A binder for this single-strand DNA-binding protein from Geodermatophilaceae must cover a chemically mixed surface. The site spans a helix bearing arginines and alanines, a stretch of strand where leucine lies among polar and acidic residues, and the adjoining loops. The problem is to bury the nonpolar parts closely while finding partners for the charges and backbone groups that lose their water. The binder here is a 114-residue nanobody, numbered sequentially along its chain and not by an antibody convention. All structures and effects on binding described below are computed, and none has been measured.

The target sequence is: MSVAVIDRNTVVLRGRMSAPAELTSLPSGDTLVSFRIVVRRPEPRARGQSVDVLTCITYDRALQRRVAAWEAGEVIEVEGALQRRFWRTPGGTASVCEVNCRRGRKVPRASGATKAPRAERTGQSR

The starting nanobody is: DVQLQESGGGLVQAGGSLRLSCAASGSVLSFLLMGWWRQAPGKEREFVARILDGTKKTLADSVKGRFTISIDSAENTLALQMNRLKPEDTAVYYCFAFSDPVYWGQGTQVTVSS

In silico complex, binder last:
């Protein structure tokens, strides 16, 4: 197959983990780490949802070790590729979109990081 | 490879206690994470508790104050002490260990009768 054209598939998400990451054994003997990130919609003009709950996965061993240690409610930022997974059901073929992450980090909480006129804002925490 | 074996499950009346143990063929202190998930019939599996690097413990909100997770270095086991059990705690409890790859036990049934 020719590689003269390089496709682009990059997604960056920032949001909160909804639960601890799940660790799954694969038939290969490798581990799959999966987690969900809650992302608020910037302009909720459409009726219905104000957030998206998006599934993220990673096969990258270094990222797996970091993600596995993160907790529910942690604000994180991840980068990866959007991928669709298919499988068979009695009602036909089903699919889900997942972000296959290659990078991720915890996002520092603003209460300790930024202060415009007064360095010590009150009572925010966590 | 690492093998994990749960024990200590069984039938108990509400308000009672059980202690689950998870024996590992390798050192329990060598894993980045060890912990417990559970699954009740017809429900999604649910996080229960974990220990990070043998020191930092995290418990699910639904079990905080009732369950305690610990490592017994002398016995080379991970333990889950479950107190004030409720019928809602009825599930198969699975031990896991992770430092690449993840390992899972076969599960032990806990049944809490009202």
């Amino acid at each position: 197959m020719s590689v003269a054209v390089i496709d682009r598939n990059t997604v960056v998400l920032r949001g909160r983990m909804s639960a601890p990451a799940e660790l799954t054994s694969l038939p290969s003997g490798d581990t799959l780490v999966s987690f969900r990130i809650v992302v608020r919609r910037p302009e909720p003009r459409a009726r219905g949802q104000s957030v998206d709950v998006l599934t993220c996965i990673t096969y990258d061993r270094a990222l797996q070790r970091r993600v596995a240690a993160w907790e529910a409610g942690e604000v994180i930022e991840v980068e990866g590729a959007l991928q669709r997974r298919f499988w068979r059901t009695p009602g036909g073929t089903a699919s889900v979109c997942e972000v296959n992450c290659r990078r991720g980090r915890k996002v520092p909480r603003a209460s300790g990081a930024t202060k415009a006129p007064r360095a010590e804002r009150t009572g925010q925490s966590r | 490879d690492v093998q994990l074996q749960e024990s200590g499950g069984g039938l108990v009346q509400a308000g009672g206690s059980l202690r689950l143990s998870c024996a590992a063929s390798g050192s329990v202190l060598s894993f980045l994470l060890m912990g417990w998930w559970r699954q009740a019939p017809g429900k999604e599996r649910e996080f229960v508790a974990r220990i990070l690097d043998g020191t930092k413990k995290t418990l699910a909100d639904s079990v905080k104050g009732r369950f305690t997770i610990s490592i017994d270095s002398a016995e080379n086991t991970l333990a889950l002490q479950m107190n004030r059990l409720k019928p809602e705690d009825t599930a198969v409890y699975y031990c896991f260990a992770f430092s690449d790859p993840v390992y899972w036990g076969q599960g032990t049934q806990v049944t809490v009768s009202s």

In the starting model, L32 and L33 of the nanobody's CDR1 lie against the target helix. CDR2 meets the end of that helix and the following loop, while CDR3 extends from the helix to the strand around target L23. Framework residues also take part, with W37 and R45 at target E22 and F47 at target P20. Each mutant is made from the running best, initially this design, and compared with it.

The first mutant, K56→Y in CDR2, is strongly disfavored by the calculation. The lysine forms a salt bridge with target E71, whereas the tyrosine mutant cannot be placed on the target with confidence. Tyrosine can donate a hydrogen bond but has no positive charge, so the loss of the ion pair is a likely cause.

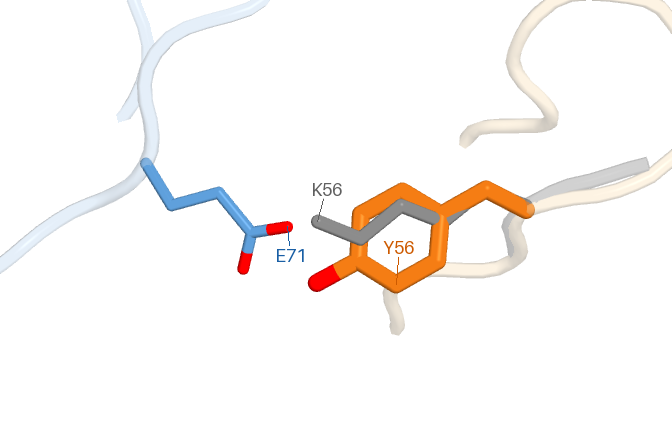
K56→Y laid onto the earlier pose beside target E71, with the old side chain gray, the new one orange and target residues blue. The close-ups each come from a single predicted structure, whose polar contacts are dashed; the text goes by what most predictions agree on, which may be fewer bonds.

Combining L32→F in CDR1 with P101→L in CDR3 is predicted to be helpful. L32 touches target R65, and the larger phenylalanine reaches A69 as well. P101 only grazes target G29 and T31, while leucine settles against D30. Both mutations plausibly improve packing, although neither is tested alone, and the gain comes despite nanobody D100 losing its contact and salt bridge with target R61. This mutant becomes the running best.

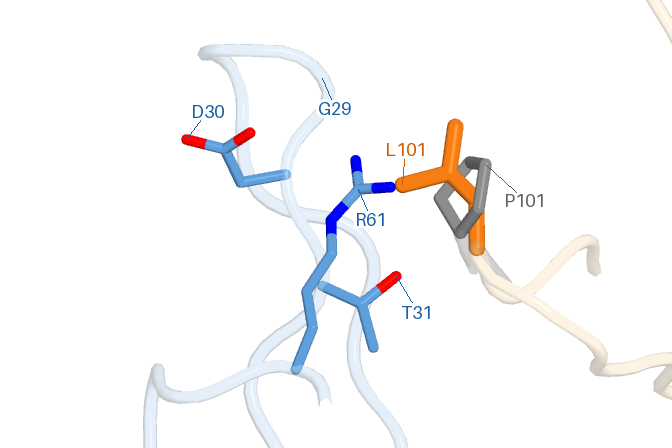
P101→L with target G29, D30, T31 and R61.

The calculation strongly disfavors T58→G in CDR2 together with V102→I in CDR3. T58 hydrogen-bonds to target E71, and V102 nestles among target L23, T24, S25 and T31, with a backbone hydrogen bond to T31. No reliable binding mode emerges for the mutant. Glycine removes a hydroxyl and isoleucine may crowd a close fit, but the two effects cannot be separated.

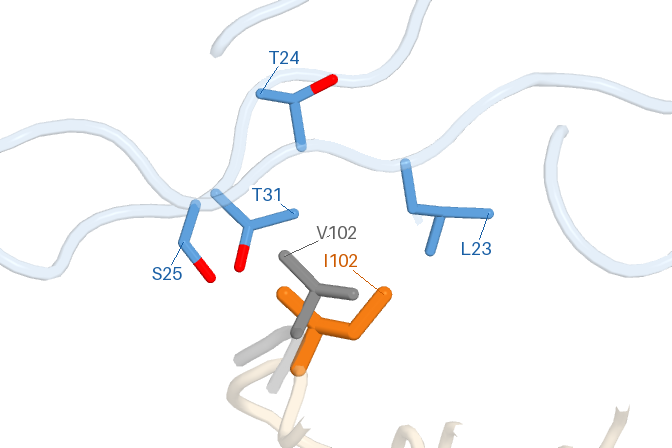
V102→I with target L23, T24, S25 and T31.

K57→T, in CDR2, is predicted to be very harmful. Neither lysine nor threonine makes a persistent contact with the target, although the mutant loses the contact between nanobody L101 and target D30, in another loop. The local contacts do not explain so large a penalty.

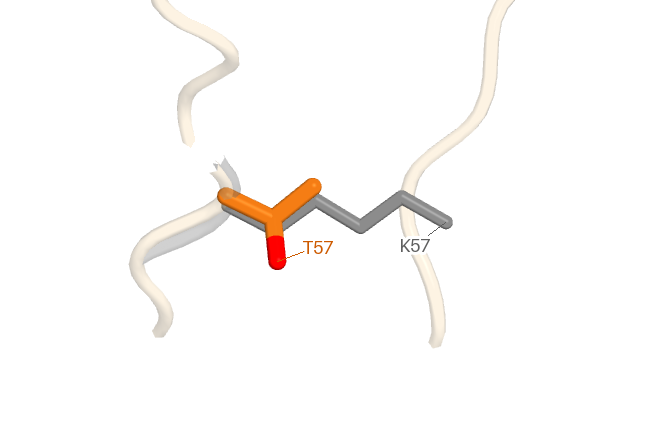
K57→T, with no target residue near enough to be drawn.

The CDR3 mutation F98→Y is heavily disfavored. The phenylalanine spans strand and helix, touching target L23, R65 and A68, and with tyrosine the model no longer finds a dependable pose. Since the two differ only by a hydroxyl, the likely reading is that this largely nonpolar recess has no room or no partner for it.

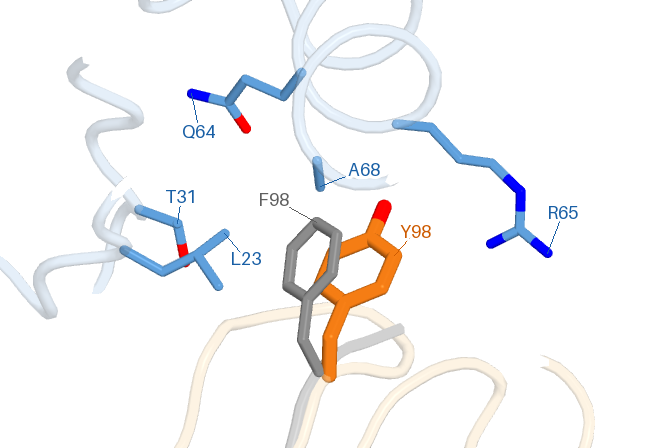
F98→Y laid onto the earlier pose, with target L23, T31, Q64, R65 and A68.

Pairing F32→Y with K57→T is also predicted to do great harm. F32 rests on target R65 and A69, K57 has no lasting contact, and the mutant's placement is uncertain. Because K57→T is already damaging alone, this result says little about tyrosine at position 32.

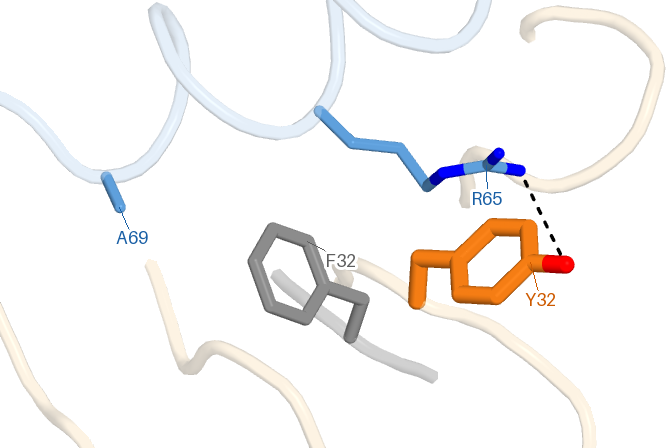
F32→Y with target R65 and A69.

F32→D with V102→Y is strongly disfavored by the calculation, which yields no trustworthy complex. Aspartate might in principle pair with target R65, but it gives up the ring that covers R65 and A69. Tyrosine is far bulkier than the valine fitted against target L23, T24, S25 and T31. Either mutation could account for the result.

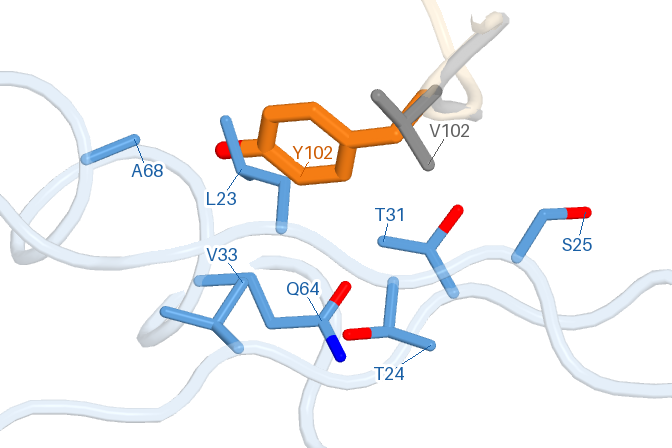
V102→Y laid onto the earlier pose, with target L23, T24, S25, T31, V33, Q64 and A68.

Within CDR3, S99→Y and L101→H are together predicted to be very harmful. In the running best, S99 merely brushes target R65 and L101 lies against D30; the mutant has no well-defined pose. A large ring may not fit where serine sits, and the more polar histidine may replace leucine poorly, but their shares are unknown.

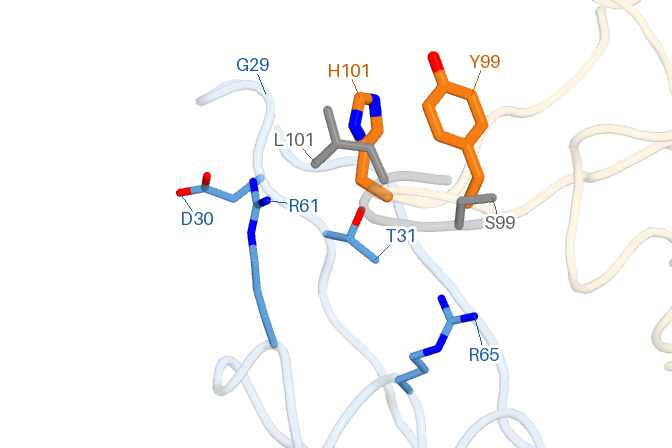
S99→Y and L101→H laid onto the earlier pose, with target G29, D30, T31, R61 and R65.

F32→Y on its own is strongly disfavored. The phenylalanine's contacts with target R65 and A69 give way to a complex that cannot be modelled with confidence, so the earlier double mutant did not need K57→T to fare badly. As at position 98, an added hydroxyl seems to suit the helix face poorly, perhaps because it would be buried without a partner.

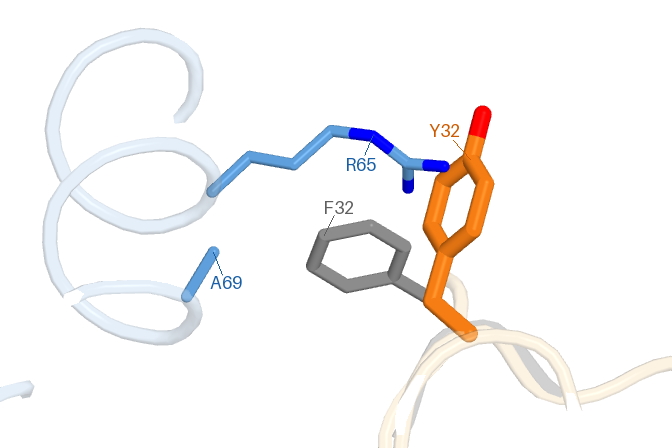
F32→Y laid onto the earlier pose, with target R65 and A69.

For V102→A, the calculation predicts a very harmful effect. Alanine still touches target L23 and keeps the backbone hydrogen bond to T31, even adding one to S25, but it loses valine's packing against T24, S25 and T31. Backbone bonding apparently cannot make up for the missing methyl groups, which suggests that the side chain must fill this space.

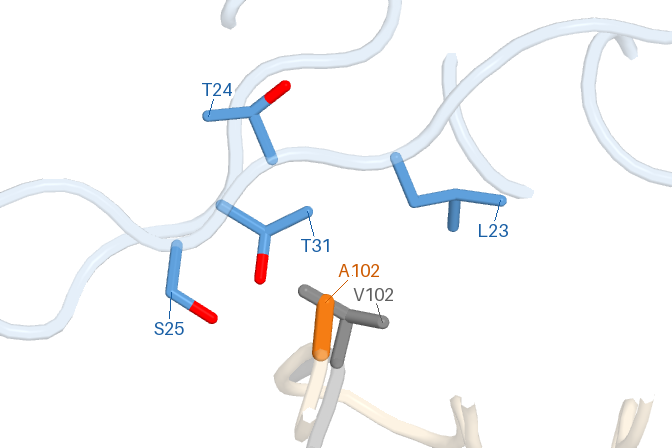
V102→A with target L23, T24, S25 and T31.

The double mutant F32→I, R50→I is heavily disfavored. R50, in CDR2, lies against target A69 and hydrogen-bonds to the backbone of A68, A69 and W70, where the helix ends. Isoleucine cannot make such bonds with its side chain, and at position 32 it replaces the flat ring on R65 and A69 with a branched group. The predicted pose is unreliable, and neither mutation can be singled out.

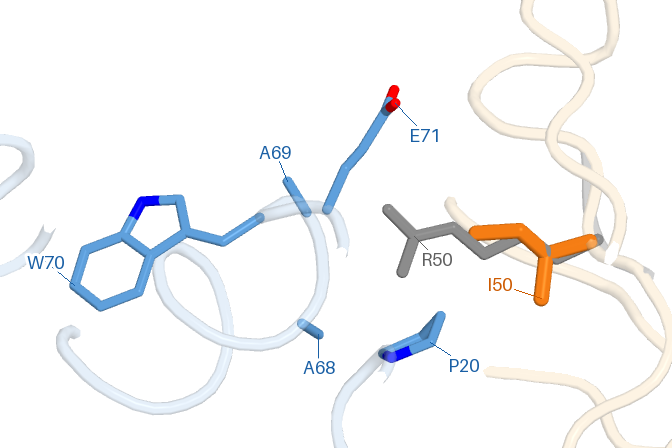
R50→I laid onto the earlier pose, with target P20, A68, A69, W70 and E71.

D53→N, in CDR2, is favored by the calculation. Neither residue holds a steady contact with the target, so the contacts offer no explanation. Removing a negative charge could affect the loop's conformation or its attraction to a site containing E71, but that is conjecture. N53 joins F32 and L101 in the new running best.

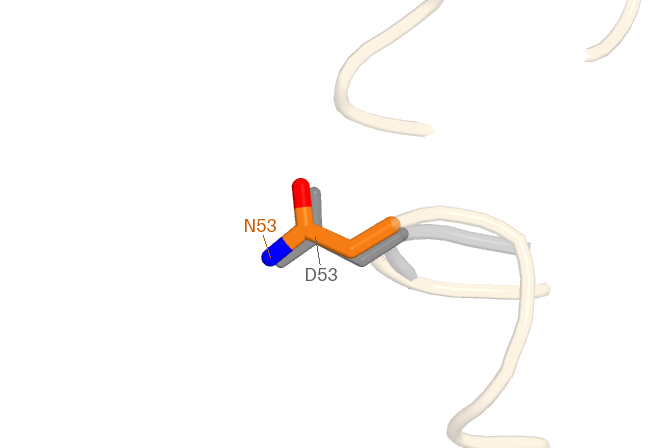
D53→N, with no target residue near enough to be drawn.

Introducing R50→L with V102→M is predicted to be very harmful, and leaves the nanobody without a convincing position on the target. Leucine lacks the groups with which arginine bonds to the backbone of target A68, A69 and W70. Methionine is longer than valine and may sit badly against target L23, T24, S25 and T31. This mutant alone cannot distinguish the two.

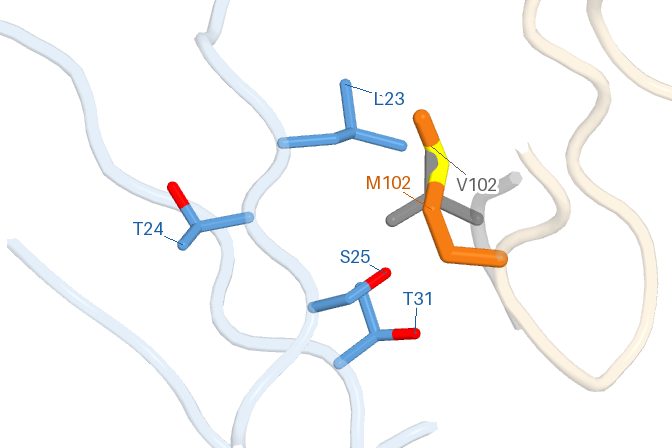
V102→M with target L23, T24, S25 and T31.

The calculation strongly disfavors F98→I. The ring's contacts with target L23, R65 and A68 are not replaced by any credible arrangement. Isoleucine is nonpolar, so hydrophobicity is evidently insufficient. Taken with the tyrosine result, this suggests that the recess calls for the size and flat shape of an unsubstituted phenyl ring.

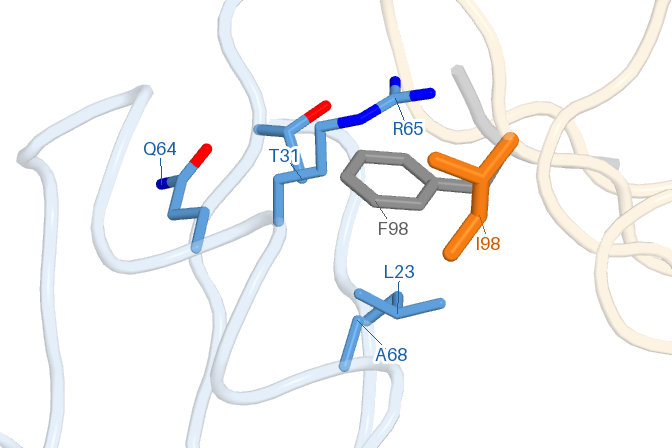
F98→I laid onto the earlier pose, with target L23, T31, Q64, R65 and A68.

F32→Y combined with R50→E is predicted to be severely harmful, with no secure pose. The mutation at position 32, over target R65 and A69, is damaging by itself, so the glutamate's contribution is unresolved. Chemically, a carboxylate is a poor substitute for arginine next to the backbone carbonyls of target A68, A69 and W70 and the acidic E71.

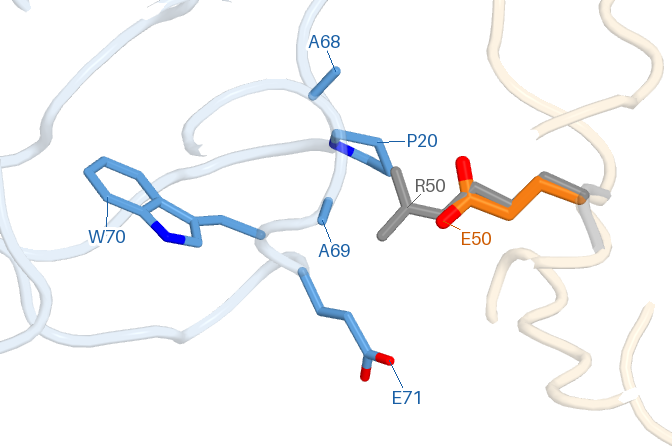
R50→E laid onto the earlier pose, with target P20, A68, A69, W70 and E71.

The single mutation R50→P is strongly disfavored. Arginine's hydrogen bonds to the end of the target helix have no counterpart in proline, and the model cannot settle on a complex. Proline may also distort the nanobody's own backbone, so the penalty need not arise wholly at the interface.

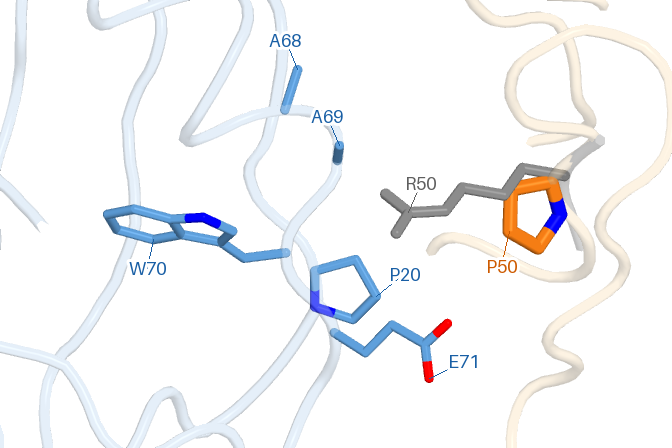
R50→P laid onto the earlier pose, with target P20, A68, A69, W70 and E71.

Exchanging isomers in CDR3, L101→I, is predicted to be very harmful. Leucine lies against target D30, whereas isoleucine only skims G29 and T31, much as the original proline does. Nanobody V102 gains a backbone hydrogen bond to target S25, but F96 loses its contact with target L23. Branching close to the backbone may shorten the side chain's reach and shift the loop.

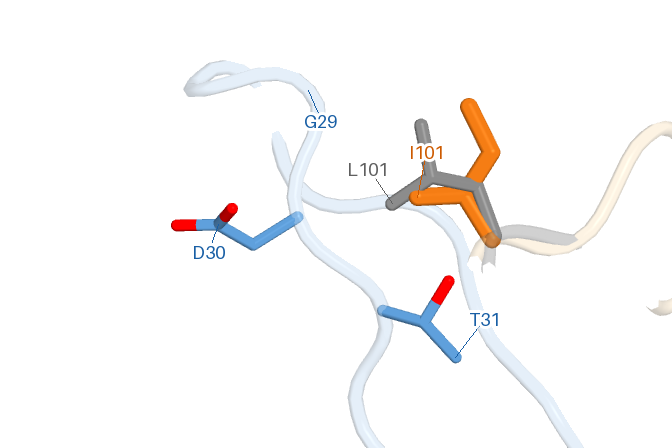
L101→I with target G29, D30 and T31.

R50→L alone is heavily disfavored by the calculation, and again no pose can be assigned with confidence. The mutation is therefore enough to explain the result of its pairing with V102→M. Leucine should strain the backbone less than proline and could still touch target A69, which points to the lost hydrogen bonds with A68, A69 and W70 as a cause common to both.

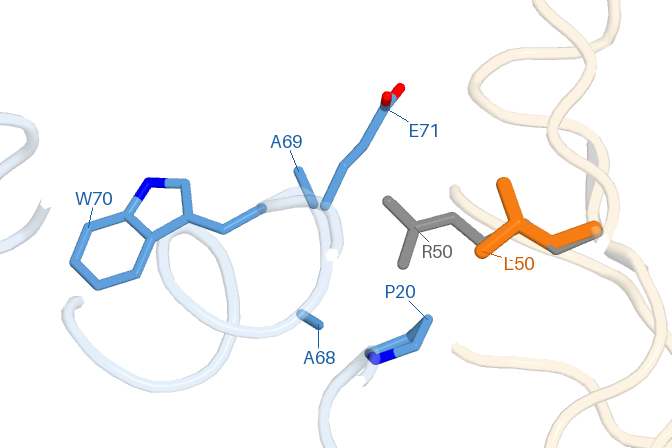
R50→L laid onto the earlier pose, with target P20, A68, A69, W70 and E71.

The best design overall carries L32→F, D53→N and P101→L. The calculation strongly favors it over the starting nanobody and models its interface with confidence.

Its sequence is: DVQLQESGGGLVQAGGSLRLSCAASGSVLSFFLMGWWRQAPGKEREFVARILNGTKKTLADSVKGRFTISIDSAENTLALQMNRLKPEDTAVYYCFAFSDLVYWGQGTQVTVSS

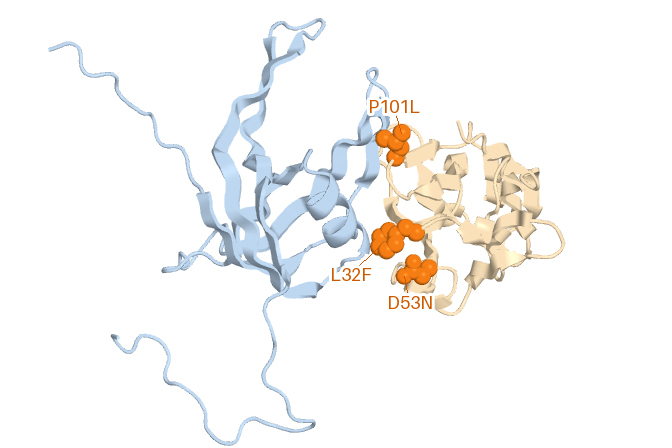
The final complex, with the target pale blue, the nanobody pale orange and the side chains that differ from the start as orange spheres.

The predictions favor a binder that fits the nonpolar parts of this site closely and supplies polar partners at the end of the helix. On the binder, that means phenylalanine at 32 over target R65 and A69, phenylalanine at 98 between L23 and the helix, valine at 102 against the strand, and leucine at 101 reaching D30. It also means arginine at 50 for the backbone of target A68, A69 and W70, and lysine at 56 for E71. T58 bonds to E71 too, though its importance is not isolated. Framework contacts, including W37 with target A21 and E22, F47 with P20 and E44 with R36, complete the modelled interface but remain untested.

The predictions argue against adding a hydroxyl to either phenylalanine, using isoleucine at 98 or 101, shrinking V102, or giving up the basic side chains at 50 and 56. They also prefer asparagine to aspartate at 53 and lysine to threonine at 57, so even binder positions with no steady target contact should not be assumed free to change.